A binder for this YCII-related domain-containing protein has to suit two kinds of surface at once. One is a helix that mixes methionine and tryptophan with polar and acidic side chains. The other is a run of loops rich in glycine and alanine, where much of what is on offer is backbone. All structures and binding effects here are computed predictions, not measurements.

Target sequence: MSKFIYVYHGGSKPESEAEQQRVMAAWGAWMEGLGAKLVDGGAPVGLSKTVSASGTADDGGANPISGYSMVDAANHAEAAKMAEGCPIIEDGGSVEVAEVLSM

Starting binder, an 81-residue minibinder: SDEEYEIATRMFILQIEVFIENGKGMPDYLRERLKELLKRAKKAYASDDPEEMRRDYIKIWEEFKKTLREYILARERRRNQ

The two are predicted to dock like this:
Amino acid sequence: MSKFIYVYHGGSKPESEAEQQRVMAAWGAWMEGLGAKLVDGGAPVGLSKTVSASGTADDGGANPISGYSMVDAANHAEAAKMAEGCPIIEDGGSVEVAEVLSM
Amino acid sequence: SDEEYEIATRMFILQIEVFIENGKGMPDYLRERLKELLKRAKKAYASDDPEEMRRDYIKIWEEFKKTLREYILARERRRNQ
Repeated sequence: MSKFIYVYHGGSKPESEAEQQRVMAAWGAWMEGLGAKLVDGGAPVGLSKTVSASGTADDGGANPISGYSMVDAANHAEAAKMAEGCPIIEDGGSVEVAEVLSM
Repeated sequence: SDEEYEIATRMFILQIEVFIENGKGMPDYLRERLKELLKRAKKAYASDDPEEMRRDYIKIWEEFKKTLREYILARERRRNQ
């Protein structure tokens, strides 16, 4: 088992109470399906700033992060497969999957 | 920002409610713990002190994750019997 970070990007902001409830139910079901492999449910994140040689931008660029989680998986392909069910994908976002290397 | 924490707290309240309603096979003591967390989350959301709301949200979120982990482990024990 190796540890992977899920970095969530984008996703739509649900505007109605009904859509908010649908979104939260979908996240709950997905997280419950991950079970013990979901090591850290993580957190949503606020608006980004980007710092570079050209200065500080008040955004996250073309693909700002919106949250993260941590999972255990046998390998990168499995971690990516587990992420395919994430509700953010249906909402126009994405899940970036990277191994957290043990040093 | 204060606005980001307000939105996060509102969505978090919905998440807790989802697990209270739909957590199949959840032991009663864990469901009651979620109900207590829900009361605390609603109080934090109603707070007129943004720093207090943020501190409360952080604590409640960590307790929620621990409660869900405990539920998952209890479910695994039943499966292994």

At the start, the binder's helix 1 lays M11, L14, Q15, V18 and F19 along the target helix, while its E4 reaches a loop. On binder helix 3, W61 and K65 hydrogen bond to the backbone of target G42, and K65 forms a salt bridge with target D40. Binder Y71, I72 and R75 cover target E32, G35 and A36. Each round makes replacements in the running best, initially this design, and is compared with it.

Round 1 combines V18K in helix 1 with I72H in helix 3, and the predicted binding verdict is much worse. Binder V18 rests on target M24 and A25, and binder I72 on target G35 and A36, but the variant cannot be placed reliably on the target. Charged or polar groups probably suit these nonpolar contacts poorly, though neither replacement can be blamed alone.

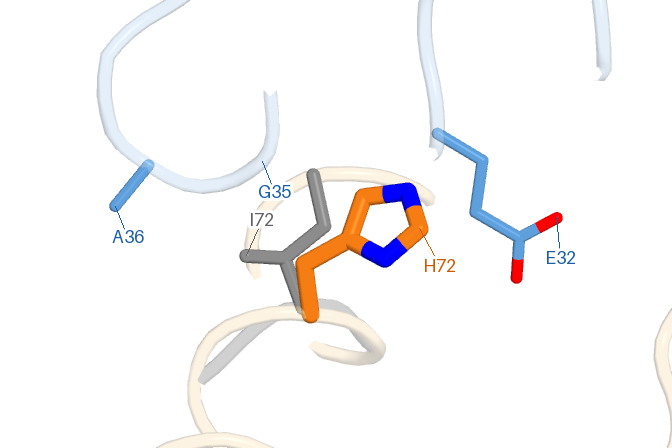
I72H beside target E32, G35 and A36, with the variant overlaid on the earlier pose; close-ups show the old side chain in gray, the new in orange and target residues in blue. Here and below, any dashes link polar atoms that lie close in one sampled model; the discussion ignores those that don't recur across predictions.

Round 2 makes M11Y and L14A in helix 1, and this variant is predicted to lose much of its affinity. Both original residues lie against target Q20 and M24, and no dependable complex emerges without them. A rigid ring may crowd a spot that flexible methionine fits, alanine may leave a gap, or both.

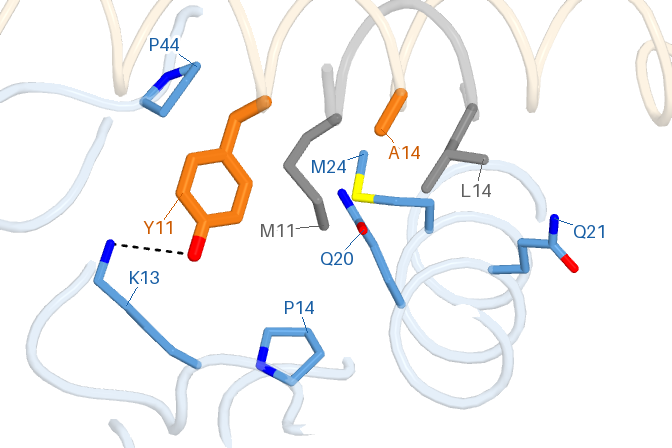
M11Y and L14A with target K13, P14, Q20, Q21, M24 and P44.

In round 3, I7Y in helix 1 is expected to improve binding. The isoleucine only grazes target K13, whereas the tyrosine settles against this loop residue. An aromatic ring offers a broad face to the hydrocarbon stem of a lysine, which may explain the gain. I7Y is carried forward.

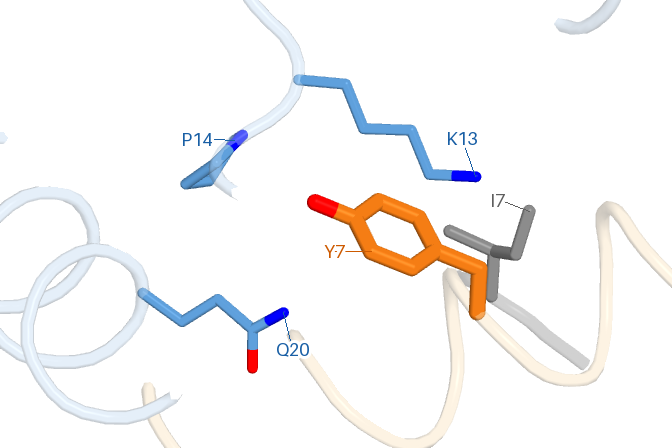
I7Y near target K13, P14 and Q20.

Round 4 tries R10P in helix 1, which appears detrimental to predicted binding. Binder R10 hydrogen bonds to target Q20; the proline instead meets target M24 and W27, with the binder sitting differently. Proline cannot donate that bond and tends to bend a helix, so either effect could contribute. R10 stays.

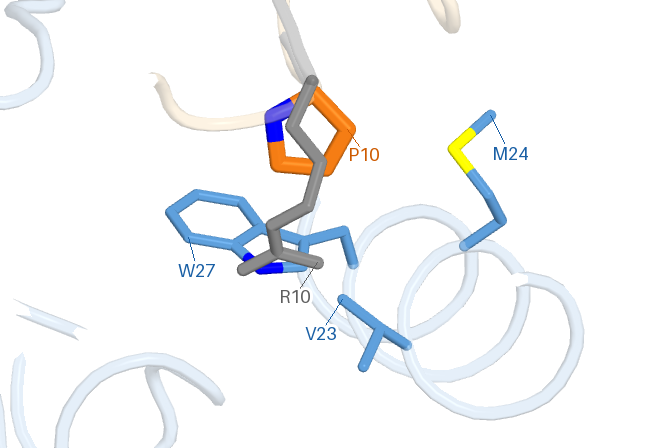
R10P with target V23, M24 and W27, the old binder superimposed on the new pose.

Once E4L is made in round 5, the modelled interaction is about as strong as in the running best. Near the start of helix 1, leucine keeps the glutamate's contact with target G46 but loses its hydrogen bond to the backbone of target L47. A bond from binder R69 to the backbone of target A36 also goes. These bonds may add little, perhaps because water can replace them. E4L is not kept.

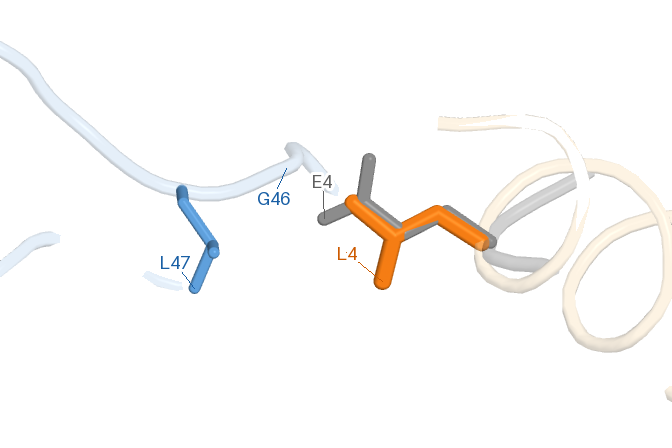
E4L next to target G46 and L47.

With R10K and R75P introduced in round 6, computed affinity falls sharply. Binder R10 bonds to target Q20, while R75 in helix 3 holds target E32 through packing, a salt bridge and a hydrogen bond to its backbone. The variant has no trustworthy placement. Proline is the likelier culprit, since it removes the charge and strains the helix, but the pair does not separate it from the milder lysine.

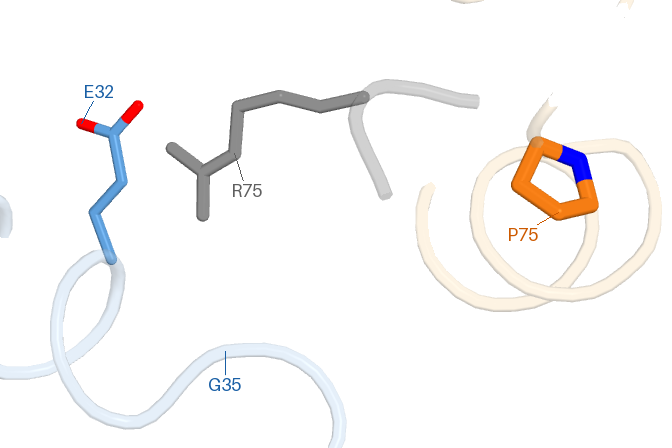
R75P with target E32 and G35, the variant overlaid on the earlier pose.

For I72F in round 7, the predicted verdict is greatly improved binding. On helix 3, the isoleucine touches target G35 and A36, while the phenylalanine covers target E32 and G35. Binder F19 also gains contact with target M31, and binder W61 with target P44. A flat ring can lie close over glycine, and it plausibly seats both helices better. I72F joins I7Y in the running best.

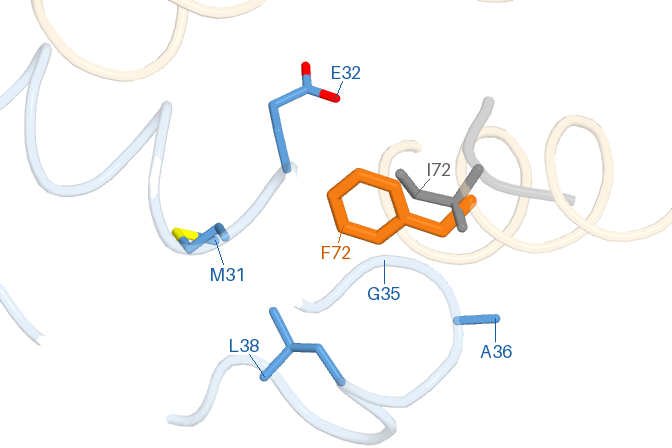
I72F among target M31, E32, G35, A36 and L38.

Round 8 pairs F19Y with F72Q, and the variant suffers a large loss of predicted affinity. Binder F19 lies on target G28, M31 and E32, and binder F72 on target E32 and G35. With both replaced, no convincing bound arrangement is found. Each replacement adds polarity where a plain ring fits closely, which may be costly, but their shares are unknown.

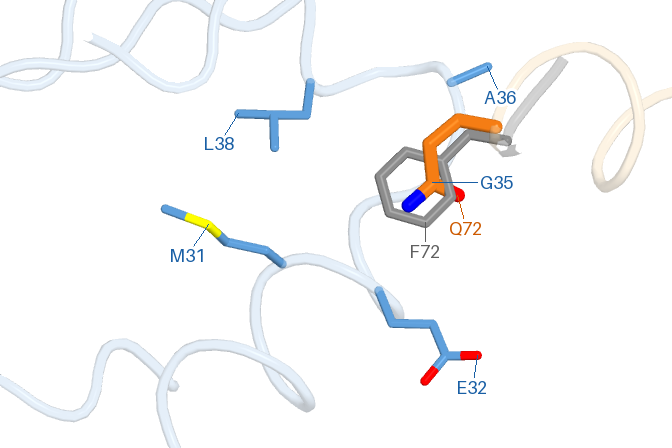
F72Q with target M31, E32, G35, A36 and L38.

In round 9, E4F and L73V are expected to leave binding about as it is. Binder F4 leans on target V45 and G46 without the glutamate's backbone bond. In helix 3, valine gives up the leucine's faint contact with target A36, and W61 loses its contact with target P44. As in round 5, position 4 seems tolerant of a nonpolar residue. Neither replacement is kept.

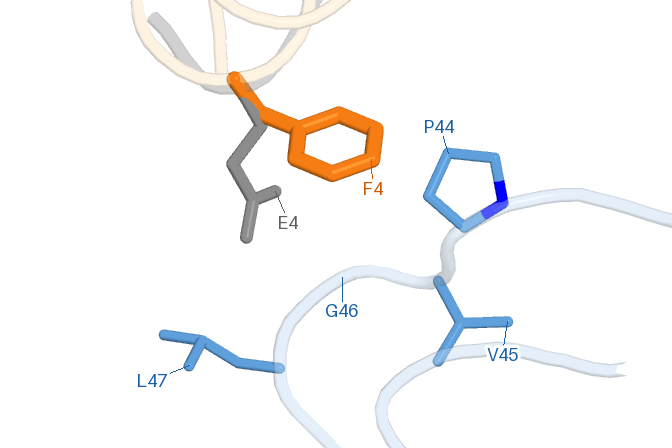
E4F beside target P44, V45, G46 and L47.

Round 10 places L68P in helix 3, and it appears highly detrimental to modelled binding. The leucine merely brushes target M31 and the proline makes no lasting contact, so little is lost locally. However, binder F19 comes away from target G28, M31 and E32, and a new salt bridge from binder R10 to target E17 does not compensate. Proline probably distorts helix 3 and, through it, the seating of helix 1.

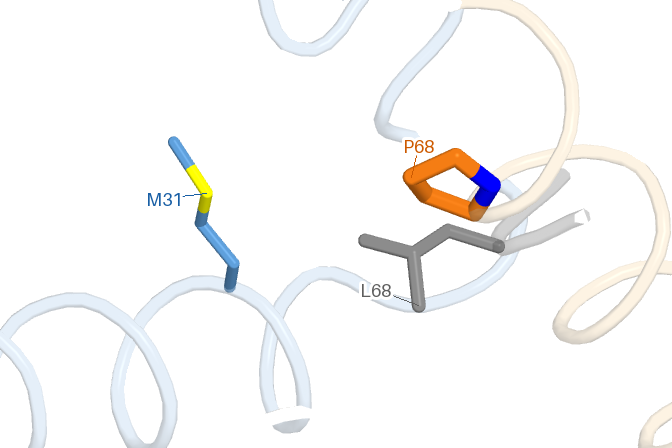
L68P near target M31.

Once Y57F is made in round 11, the predicted interaction is essentially preserved. This helix 3 tyrosine only skims target P44, and the phenylalanine has no consistent target contact. Binder W61 again parts from target P44 at no evident cost, suggesting that this contact and the tyrosine hydroxyl both matter little. The running best keeps Y57.

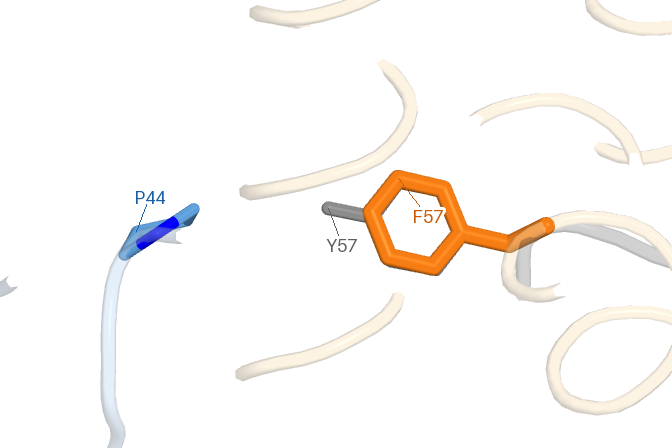
Y57F near target P44.

With F12M and Q15L introduced into helix 1 in round 12, computed affinity rises. Binder Q15 touches target M24, whereas L15 reaches target W27 and M31, and binder V18 loses contact with target M24. Neither residue at position 12 engages the target steadily. Leucine against two large hydrophobic side chains is the natural explanation, although an indirect effect of F12M cannot be excluded. Both replacements are carried forward.

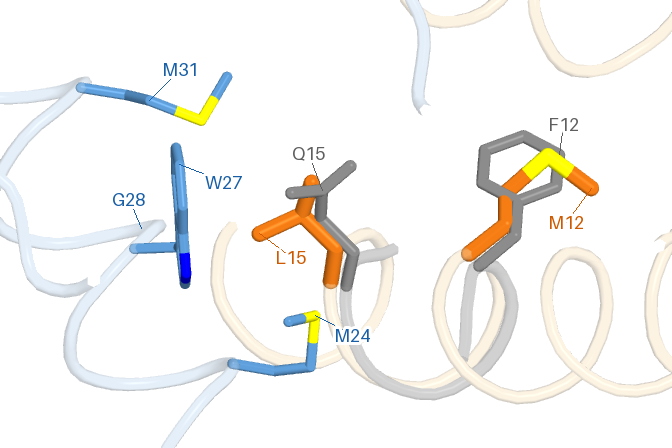
Q15L and F12M with target M24, W27, G28 and M31.

For Y71H in round 13, the predicted binding verdict is steady. On helix 3, histidine retains the tyrosine's hydrogen bond to target E32 but not its packing there, and binder F19 also loses touch with that glutamate. A smaller hydrogen bond donor seems sufficient, but the running best is unchanged.

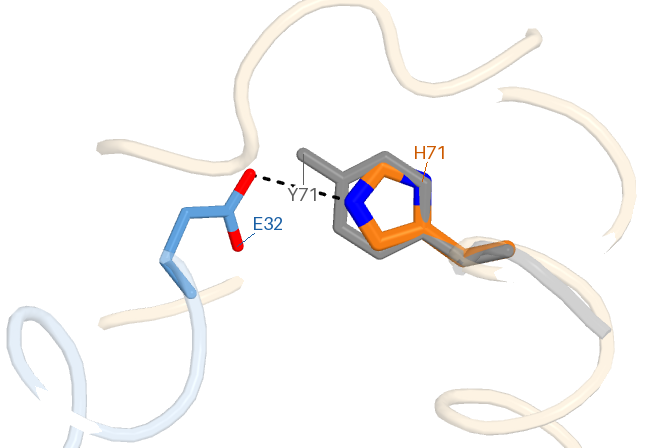
Y71H beside target E32.

In round 14, the V18Y variant roughly keeps its predicted affinity. The valine in helix 1 touches only target A25, while tyrosine extends over target A25, G28 and A29 and hydrogen bonds to target E32. Binder L15 gains target M24, but binder F19 loses target M31 and binder Y71 stops packing against target E32. Gains and losses may cancel, so V18 stays.

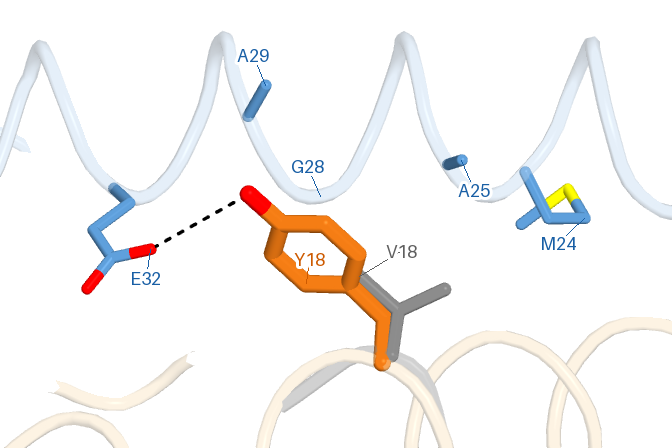
V18Y with target M24, A25, G28, A29 and E32.

In round 15, L15D and E76W are expected to weaken binding severely. Binder L15 sits on target W27 and M31, and binder E76 in helix 3 on target A36; the variant cannot be positioned with any certainty. Burying aspartate against a hydrophobic patch is a likely cause, though the bulky tryptophan may contribute.

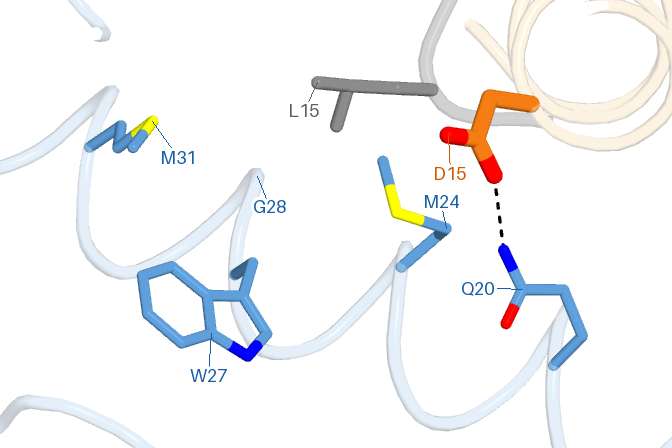
L15D with target Q20, M24, W27, G28 and M31.

Round 16 makes Y57G and R69V in helix 3, which together appear inconsequential for predicted binding. Glycine drops the marginal contact with target P44. Binder R69 hydrogen bonds to the backbone of target A36 and L38, whereas valine just reaches target L38 and V39. Target A36 also trades contact with binder E76 for binder F72. The arginine's bonds again seem dispensable, and the pair is not kept.

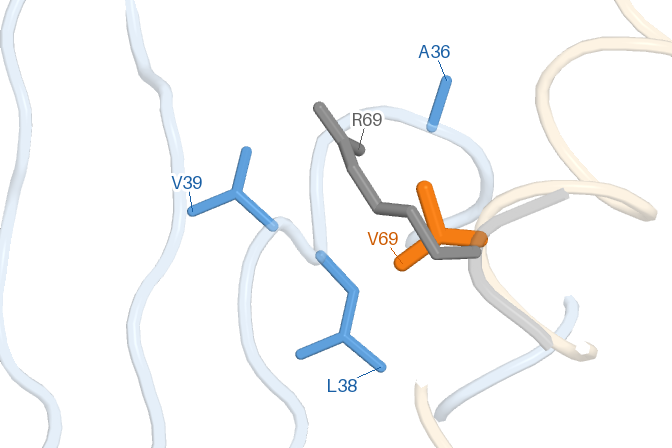
R69V near target A36, L38 and V39.

The best design overall is the one from round 12. It carries I7Y, F12M, Q15L and I72F, and is predicted to bind far better than the start.

Final binder sequence: SDEEYEYATRMMILLIEVFIENGKGMPDYLRERLKELLKRAKKAYASDDPEEMRRDYIKIWEEFKKTLREYFLARERRRNQ

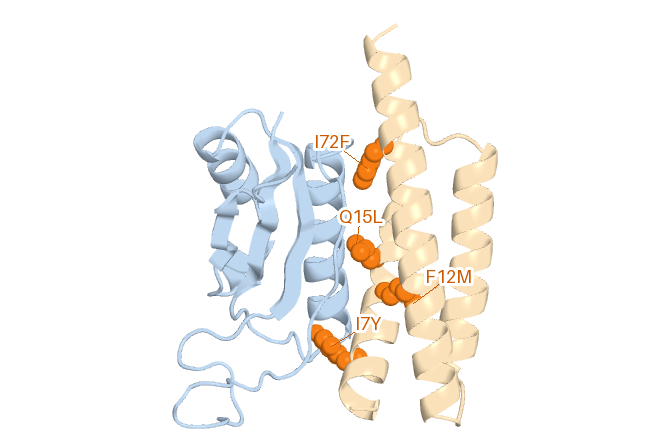
The whole final complex, with the target pale blue, the binder pale orange and side chains that differ from the start as orange spheres.

For this target, the predictions favor a largely nonpolar face on binder helix 1: M11 and L14 over target Q20 and M24, L15 against target W27 and M31, and F19 over target G28, M31 and E32. They also favor aromatic rings at binder position 7, against target K13, and especially at 72, over target E32 and G35. Binder Y71 and R75 supply hydrogen bond donors and a positive charge for target E32. Binder W61 and K65 engage the target loop around D40 and G42, though their importance is untested.

Binder positions 4, 57, 69 and 73 tolerate the replacements tried, as do 18 with tyrosine and 71 with histidine, so an extra contact or hydrogen bond need not raise predicted affinity. The predictions argue against proline within either contact helix and, on the less direct evidence of paired replacements, against charged or more polar side chains at positions 15, 19 and 72.